# Binding a mixed greasy and polar face on a DUF3833 family protein

The target is a DUF3833 family protein from Nitrotoga, and the sequence used here may be one domain of it. The site poses a chemical problem of contrasts. Its strands present nonpolar side chains (M45, L47, F77, L128, M130, I149, F151, I156), which call for a well-fitted greasy surface on the binder. Around and between them lie polar and charged groups: R53, E80, Q83, R85, E103 and N124. Loops add F48, L49, G50, L123 and W126. A binder has to cover the nonpolar part without stranding the polar part.

Target sequence: MSGCFQQIVLVTSLLMSLAAHSQSEEKAFVPDEVFAGRSEGKGEMQLFLGKNRPFTVESLGATQADGRFKLEQNVQFEGEPVQSRSWMIWQTTPGHYTATLTEASGLVVGHTEGSRLTLRYPLNNWGLVMHQILDLTHDGKTVLNYGSIRFLGIPIGQLRETIQLTH

The binder is a 63-residue minibinder that meets this face with two helices joined by a loop. Helix 1 contributes M12, I15, I18 and Q22. S40 sits in the loop, and helix 2 supplies most of the rest, from D41 to E57.

Starting binder sequence: MSEKDRKIVKAMEEIIEILKNQLEEGEKAAKAGDKAGAMSDMTRIISEHLVKQMTKEIKRRRQ

Predicted starting complex, target first:
């Protein structure tokens, strides 16, 4: 075996090892782990044809004694008082979640696909529904949240939020 | 106004009526101390802004 071929193979293997080492494996989105402790979000919401309205979110998450995950949030839209809301989240089957949420008029349903959490919940009893897609970034330090507010399936609002994780 | 515009305005008026009824029901529940029937502040804010923006669009289409 020529030294040139062995050197090419060795360097290629090293480069692949370095690339694999520098790229952590995509972590599954586990709400109990992702949102544990404090986090801070900044985003904006657009309702119908209105202007984007900035908001901030301060969150505190903790697993409860019964195994459910509680996430307490303080949300503030620009020009509005702080509004509190609370989630209680539990896993129903592997990768599938149910929650209660203060602003939801019925149960939250969710599921994970790799580093993505998808959520859906009713905002009222007459067809106003929130859809959210939350993506955990590769470094595990940020969640990108994209929301669509739909009336009878028709998108009539949207939001974007960047959530900084403190752990 | 075109027939398409009339149908869109009618749909928006129906959505507005539903949202206003929900806002009124939520306010009555809050005044009565009914936590289960009260609308969250977040849902109220969203609903009020939707009503506002859709009302503006109806006015624009009727001009």
């Amino acid at each position: 075996m020529s030294g040139c071929f062995q050197q090419i193979v060795l360097v290629t293997s090293l480069l692949m090892s370095l690339a694999a080492h520098s790229q952590s494996e995509e972590k599954a989105f586990v709400p109990d782990e992702v949102f544990a402790g404090r986090s801070e979000g900044k985003g904006e919401m657009q309702l119908f044809l209105g202007k984007n309205r900035p908001f901030t979110v301060e969150s505190l998450g903790a697993t409860q004694a019964d195994g459910r995950f509680k996430l307490e949030q303080n949300v503030q839209f620009e020009g509005e008082p702080v509004q509190s809301r609370s989630w209680m989240i539990w896993q129903t089957t592997p990768g599938h979640y149910t929650a209660t949420l203060t602003e939801a008029s019925g149960l939250v349903v969710g599921h994970t696909e790799g580093s993505r959490l998808t959520l859906r919940y009713p905002l009222n009893n007459w067809g106003l529904v929130m859809h959210q897609i939350l993506d955990l970034t590769h470094d595990g330090k940020t969640v990108l949240n994209y929301g669509s507010i739909r009336f009878l399936g028709i998108p009539i609002g949207q939001l974007r939020e960047t959530i900084q994780l403190t752990h | 106004m075109s027939e398409k515009d009339r149908k869109i305005v009618k749909a928006m008026e129906e959505i507005i009526e539903i949202l206003k009824n929900q806002l009124e029901e939520g306010e009555k529940a809050a005044k009565a101390g009914d936590k289960a029937g009260a609308m969250s502040d977040m849902t109220r804010i969203i609903s009020e802004h939707l009503v506002k923006q859709m009302t503006k669009e109806i006015k624009r289409r009727r001009q």

All structures and binding outcomes described here are computed, not measured in a laboratory. Each design is compared with the template, meaning the best-scoring design up to that point.

## Helix 2 along the target's M45–G50 stretch

The first design carries S40N/Q53S, one change in the binder's loop and one late in helix 2. It scores level with the template, which stays in place. In the template, S40 packs against the target's E103, and Q53 rests on F48 and G50. N40 keeps the E103 contact and adds a hydrogen bond to that residue's backbone. S53 still touches F48, and its side chain now hydrogen-bonds to the backbone of L47, L49 and G50. Meanwhile the binder's I46 loses its contact with M45. The new polar contacts may be offset by lost packing, since serine is smaller than glutamine.

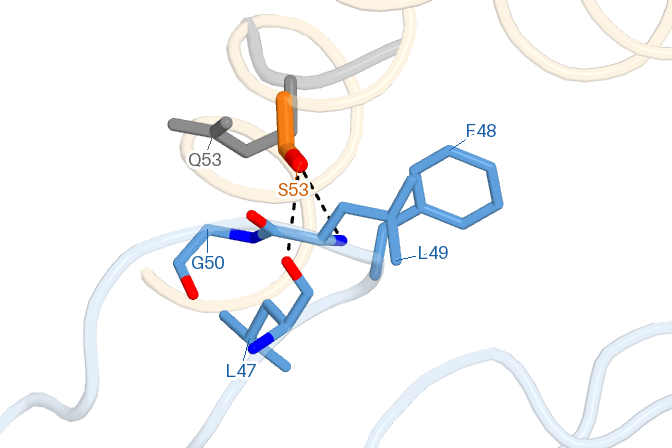
Close-up of Q53S, with the old side chain in gray, the new one in orange and the target's L47, F48, L49 and G50 in blue. Dashes in these pictures mark polar contacts in a single prediction; the description keeps to bonds found in a majority of the models.

Next comes M54R/E57D, a pair near the end of helix 2. This design scores below the template and is not carried forward. M54 packs on the target's F48 in the template, while E57 lies against F48 and L49. The model does not place the altered binder reliably, so its new contacts cannot be read. Arginine brings a positive charge to a spot where methionine met an aromatic ring, which is a plausible cost, but the shorter acid at 57 could also contribute.

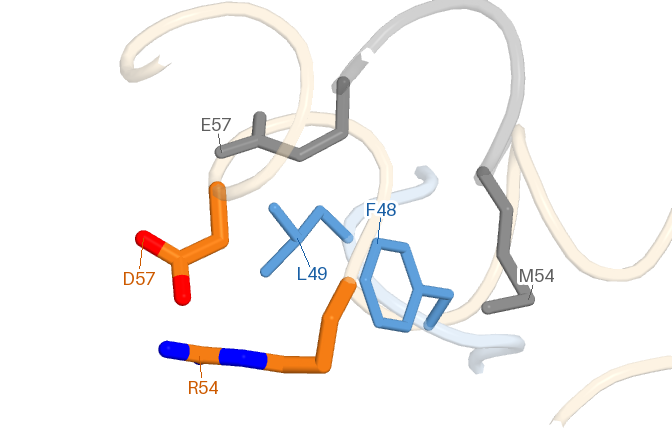
Close-up of M54R/E57D, with the variant laid onto the earlier design's pose and the target's F48 and L49 drawn.

The design I46W/L50W puts two tryptophans on the inner face of helix 2. It is predicted to diminish binding, and the template is kept. I46 fits among the target's M45, L47 and I149, and L50 covers L47 and I156. With both replaced, the prediction no longer settles on a dependable arrangement. Tryptophan is nonpolar enough for this area but far larger than isoleucine or leucine, so crowding is a reasonable inference. The design cannot say which of the two matters more.

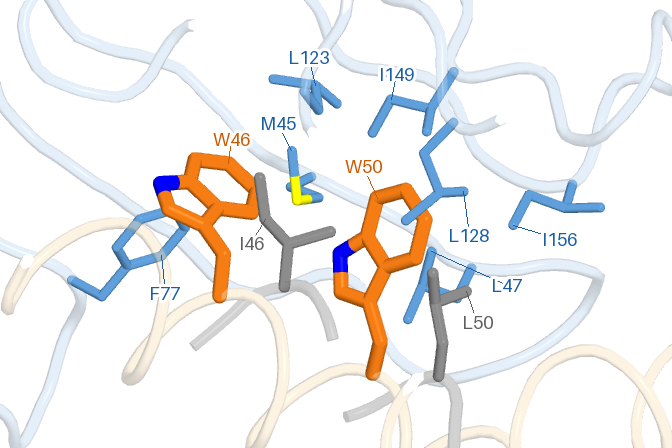
Close-up of I46W/L50W, with the target's M45, L47, F77, L123, L128, I149 and I156 drawn.

H49D is a single change, between those two positions on helix 2. The outcome is about even, and the template does not move. The template's H49 packs on the target's L47 and R53 and also hydrogen-bonds to R53. D49 retains only the packing on L47. Aspartate's negative charge might be expected to suit an arginine, yet no contact with R53 appears in the model. Losing the histidine's contact seems to cost little here, and the contacts do not show what makes up for it.

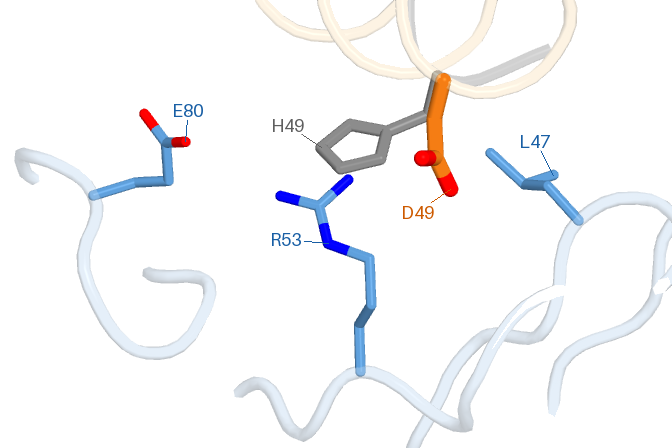
Close-up of H49D, with the target's L47, R53 and E80 drawn.

In I46F/E57A, position 46 receives a different aromatic residue and position 57 loses its acid. The design scores below the template, which is retained. I46 has the same nonpolar neighbors as before, M45, L47 and I149 on the target, and E57 again touches F48 and L49. No reliable pose emerges for the changed binder. Phenylalanine is smaller than tryptophan but still bulkier than isoleucine, so a tight fit at 46 may again be the difficulty. Removing E57's contacts is an equally open explanation.

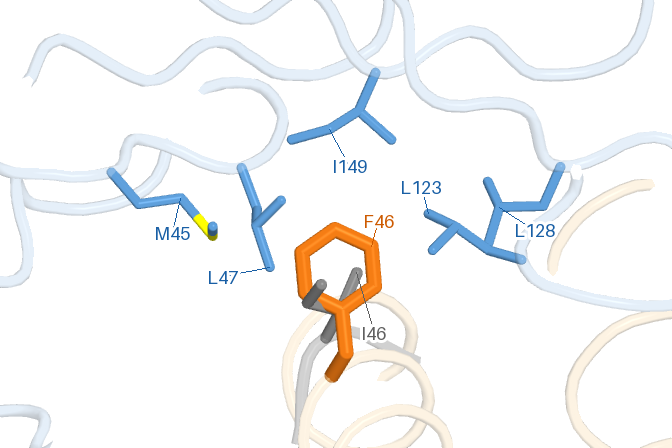
Close-up of I46F, with the target's M45, L47, L123, L128 and I149 drawn.

## Helix 1, from F48 to the N124–W126 loop

M12L is a lone change near the start of helix 1. It scores above the template, a plain gain, and becomes the new template. Both the old methionine and the new leucine pack on the target's F48, so the direct contact is essentially the same. Elsewhere, the binder's M54 picks up I156, while D41 loses its firm contact with Q83. Leucine keeps the nonpolar character that suits F48, but the contacts alone do not explain why it does better than methionine.

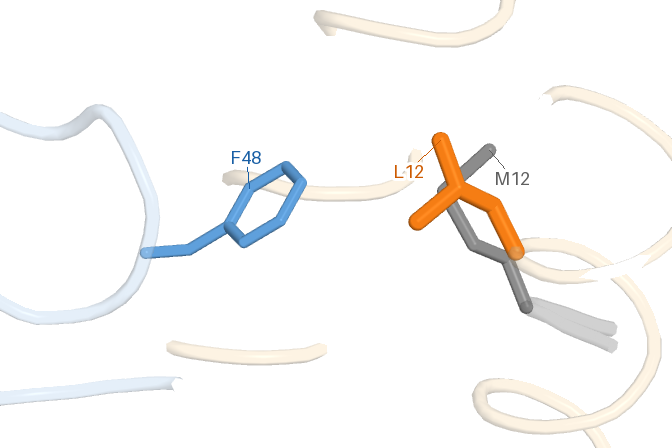
Close-up of M12L, with the target's F48 drawn.

Q22M/D41H pairs a change toward the end of helix 1 with one at the start of helix 2. It is predicted to diminish binding by a large margin, and the M12L template stands. In that template, Q22 hydrogen-bonds to the target's N124 and to the backbone of W126, and also packs on W126. D41 only grazes Q83. The variant has no trustworthy pose. Methionine is nonpolar and cannot replace glutamine's side-chain hydrogen bonds, which may account for part of the drop; the share due to histidine at 41 is unknown.

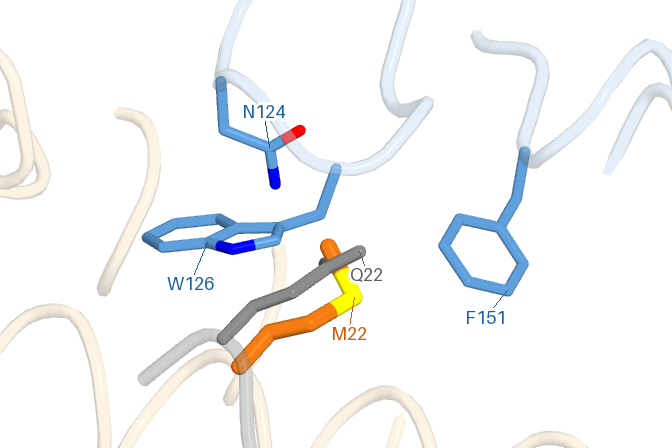
Close-up of Q22M, with the target's N124, W126 and F151 drawn.

## The start of helix 2, facing Q83, E103 and L123

D41T/S47T introduces two threonines into helix 2. The design scores plainly above the template and replaces it. D41 has only a marginal contact with the target's Q83, whereas T41 packs on it properly. At 47, serine and threonine alike make slight contact with L128. Swapping a charged side chain for a neutral one may help at 41, where the contact improves, but the two changes were not separated, so the credit remains shared.

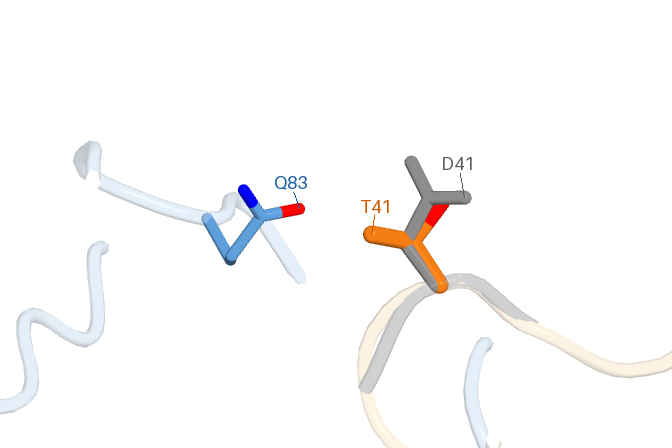
Close-up of D41T, with the target's Q83 drawn.

M42K/T47I alters two positions on the same helix, one of them just changed. It scores far below the template, which remains the D41T/S47T design. M42 is well embedded, touching V75, F77, Q83 and E103 on the target, while T47 still makes only light contact with L128. The variant's placement is too uncertain to interpret contact by contact. A lysine would bring positive charge in among V75 and F77, a likely penalty even with the acidic E103 nearby. Whether isoleucine at 47 adds to the loss is unresolved.

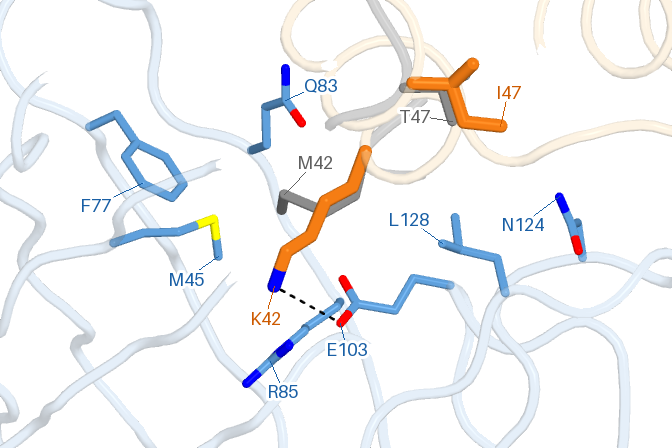
Close-up of M42K/T47I, with the target's M45, F77, Q83, R85, E103, N124 and L128 drawn.

A36S/T43I combines a loop position with one on helix 2. It ends up roughly equal to the template, so nothing is carried forward. Residue 36 makes no lasting contact with the target in either form. T43 hydrogen-bonds to the backbone of the target's E103 and L123 and packs on L123; I43 gives up those hydrogen bonds but packs on both residues. The binder's M42 also loses F77. An inference is that isoleucine's extra nonpolar surface roughly repays the lost polar contacts.

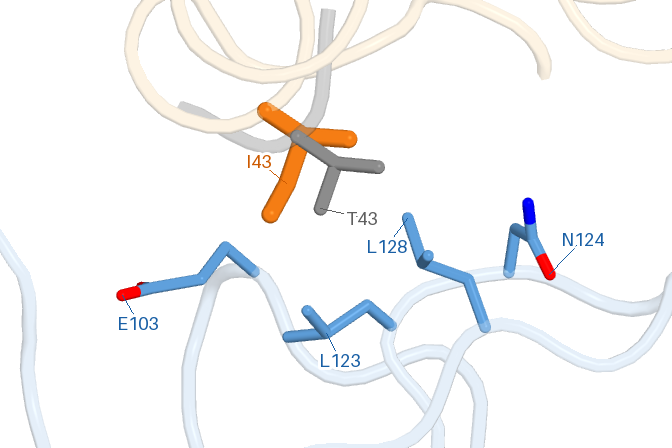
Close-up of T43I, with the target's E103, L123, N124 and L128 drawn.

E25K/I45N changes a residue late in helix 1 and another in helix 2. The score barely differs from the template's, and the template is unchanged. Position 25 does not steadily touch the target before or after. I45 brushes against E80, and N45 does the same. Around them, I46 gains packing on I149 while M42 loses F77. With so little contact at 45 in this pose, a switch from nonpolar to polar may simply have little to disturb.

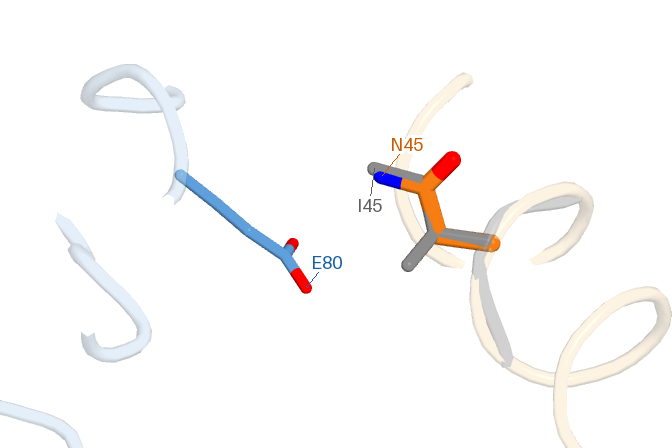
Close-up of I45N, with the target's E80 drawn.

## Helix positions away from the target

A11E/K52E places a glutamate on each helix, at positions with no steady target contact. The design scores far above the template and becomes the new one. Neither glutamate touches the target steadily, but the whole pose shifts. The binder's I15 now packs on the target's W126, S40 hydrogen-bonds to E103, and T41 reaches E80. In exchange, L12 leaves F48, I18 leaves F151, and Q22 no longer packs on W126. Both changes make the binder more negative, but the contacts do not reveal how that produces so large a gain, nor which glutamate matters.

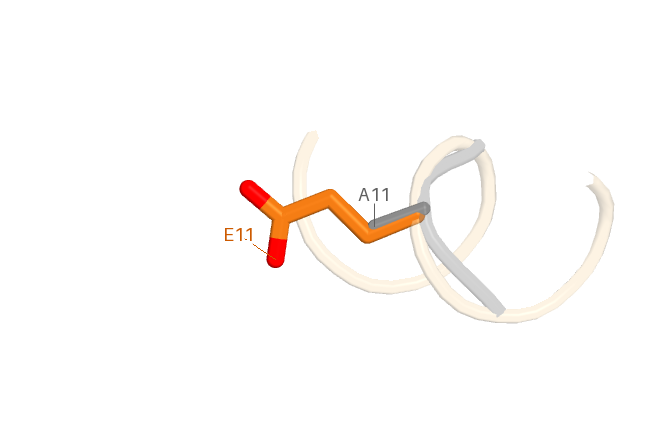
Close-up of A11E, with the old binder laid onto the new pose; no target residue is close enough to be drawn.

## The F151 and I156 patch and its surroundings

L50G is a single change in helix 2, made on the shifted pose. It scores far below the template, which is kept. L50 packs on the target's F151 and I156, and G50 reaches neither. The damage extends into helix 1: I15 loses W126, L19 loses F151, and Q22 loses its hydrogen bond to N124. Glycine has no side chain to cover this nonpolar patch, and because nothing else was changed, the predicted loss can be assigned to position 50.

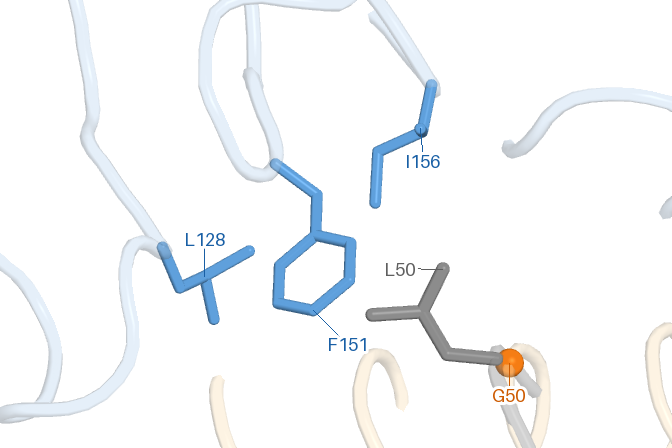
Close-up of L50G, with the target's L128, F151 and I156 drawn.

T41Y/I46V exchanges two more residues of helix 2. The design is predicted to diminish binding strongly, leaving the template as it was. T41 packs on E80 and hydrogen-bonds to Q83 through both its backbone and its side chain. Y41 packs on F77, E80 and Q83 and hydrogen-bonds to R53, but the bonds to Q83 are gone. V46 keeps L47, L128 and I149 but drops M45, in line with its smaller size. Other losses include L19 on F151, S40's hydrogen bond to E103, and I45 on F77. Tyrosine's bulk may displace its neighbors, though the two changes cannot be told apart.

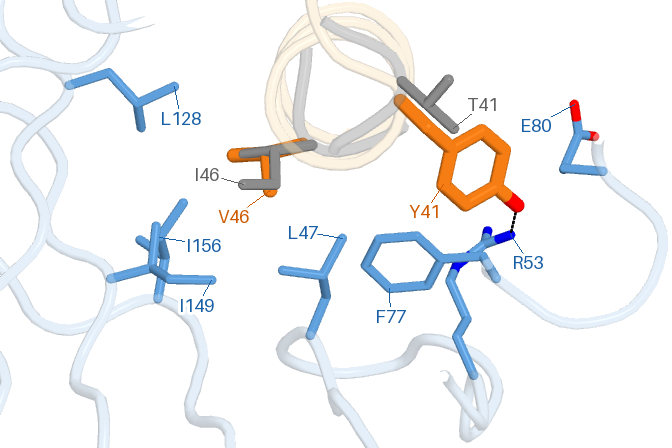
Close-up of T41Y/I46V, with the target's L47, R53, F77, E80, L128, I149 and I156 drawn.

T43D returns to position 43, this time alone. It falls far below the template, and the template holds. In the current pose T43 lies only lightly against the target's L123 and L128. The aspartate version yields no dependable pose. A negative charge beside two leucines is a poor chemical match, which probably explains the loss, and the near-even result with isoleucine at this position is consistent with that view.

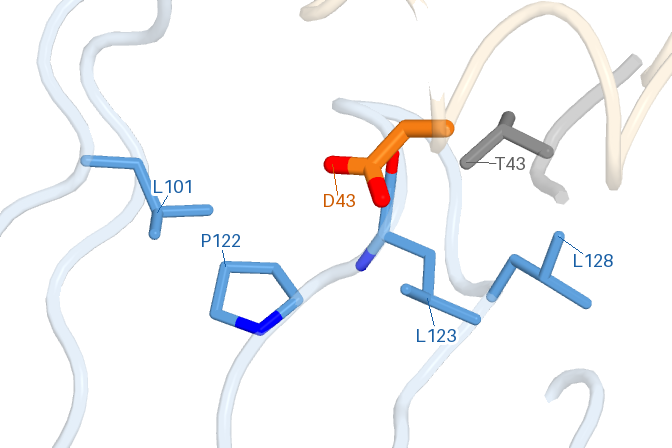
Close-up of T43D, with the target's L101, P122, L123 and L128 drawn.

L19S/L50T trims a leucine from each helix. The design scores below the template and is set aside. L19 packs on F151 and L50 on F151 and I156; S19 makes no steady contact, and T50 keeps only a faint touch on I156. Q22 gains W126 and I45 gains E80, but I15 loses W126 and M54 loses F151. Both replacements are smaller and more polar than leucine, so weaker cover over the nonpolar patch is the likely cause, with the two contributions unseparated.

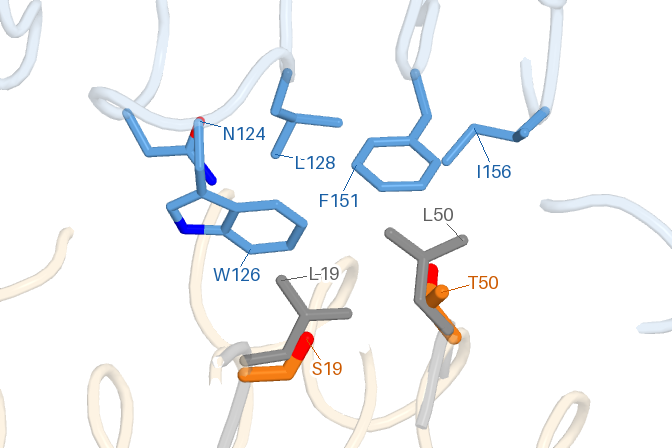
Close-up of L19S/L50T, with the target's N124, W126, L128, F151 and I156 drawn.

E11A/T47K restores alanine at 11 and puts a lysine at 47. It scores below the template, so both template residues stay. Position 11 has no steady target contact in either form. T47 lightly touches L128, while K47 lightly touches N124 instead, and Q22 loses its hydrogen bond to N124. The lysine's charge and length may disturb this corner, but the loss of the glutamate at 11 could matter as well.

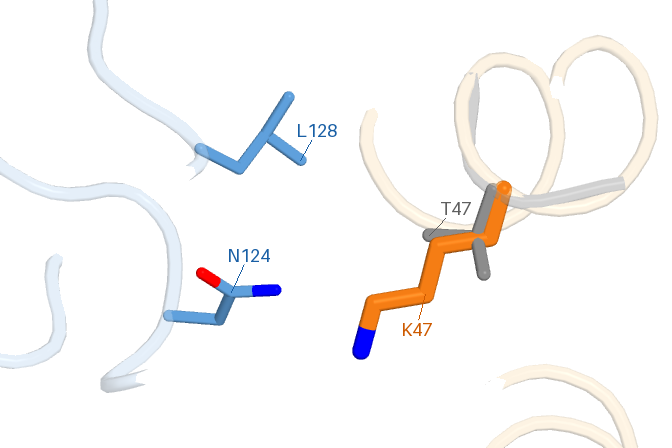
Close-up of T47K, with the target's N124 and L128 drawn.

S40K/L50F joins a loop change to another replacement at 50. It scores far below the template, which is not replaced. S40 packs on and hydrogen-bonds to E103; K40 only packs there, despite its opposite charge. F50 holds F151 but loses I156. Q22 gains W126, M42 gains E103 and I45 gains E80, yet I15 loses W126, L19 loses F151 and Q22 loses N124. Phenylalanine's larger ring may fit poorly where leucine sits, though the lysine may share the blame.

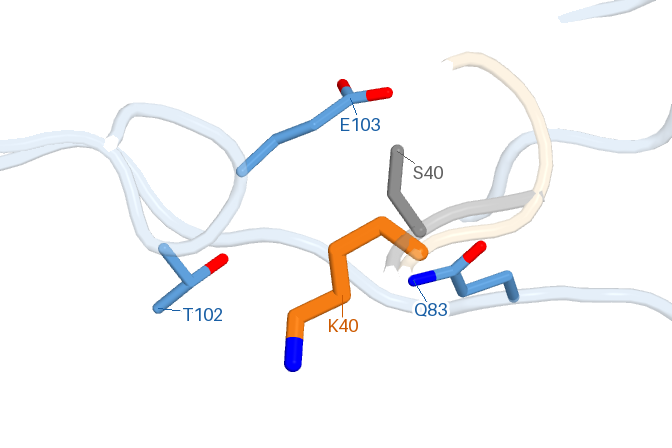
Close-up of S40K, with the target's Q83, T102 and E103 drawn.

The best design overall is therefore the template that carries M12L, D41T/S47T and A11E/K52E. It scores far above the starting binder.

Final binder sequence: MSEKDRKIVKELEEIIEILKNQLEEGEKAAKAGDKAGAMSTMTRIITEHLVEQMTKEIKRRRQ

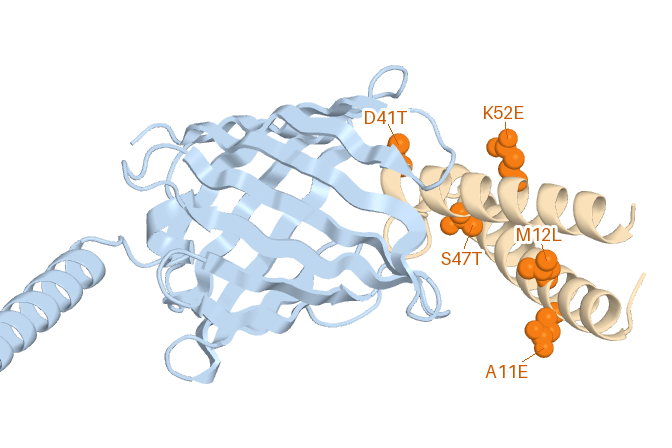
The whole final complex, with the target in pale blue, the binder in pale orange and the side chains that differ from the start shown as orange spheres.

## What this target wants from a binder

The predictions favor a nonpolar core on helix 2, supported by helix 1. Position 50 gives the clearest lesson: leucine covers F151 and I156, and glycine alone costs a great deal. Tryptophan, threonine and phenylalanine also accompany losses there, each alongside another change. Position 46 favors isoleucine against M45, L47, L128 and I149; larger aromatics and the smaller valine all appear in weaker designs, though never alone. M42 and L19 likewise look best left nonpolar, with the same reservation.

The rim favors modest, neutral polar groups. T41 meets E80 and Q83, S40 bonds to E103, and Q22 bonds to N124. Replacements at these positions mostly accompany losses, although asparagine at 40 was tolerated in the original pose. At 43, threonine and isoleucine both appear acceptable, but aspartate does not. In the final model R44 also forms a salt bridge with E80, a contact no design tested.

Some positions look more forgiving: 49 accepts aspartate, and 45 accepted asparagine before the pose shifted. I45 now packs on M45, R53 and F77, so that tolerance may not persist. Leucine at 12 is favored over methionine, even though its contact with F48 later disappears. Glutamates at 11 and 52 are worth keeping as a pair, for reasons the contacts leave open.

What to avoid, on these predictions, is charge against the leucines, oversized rings in the core, and gaps over F151 and I156.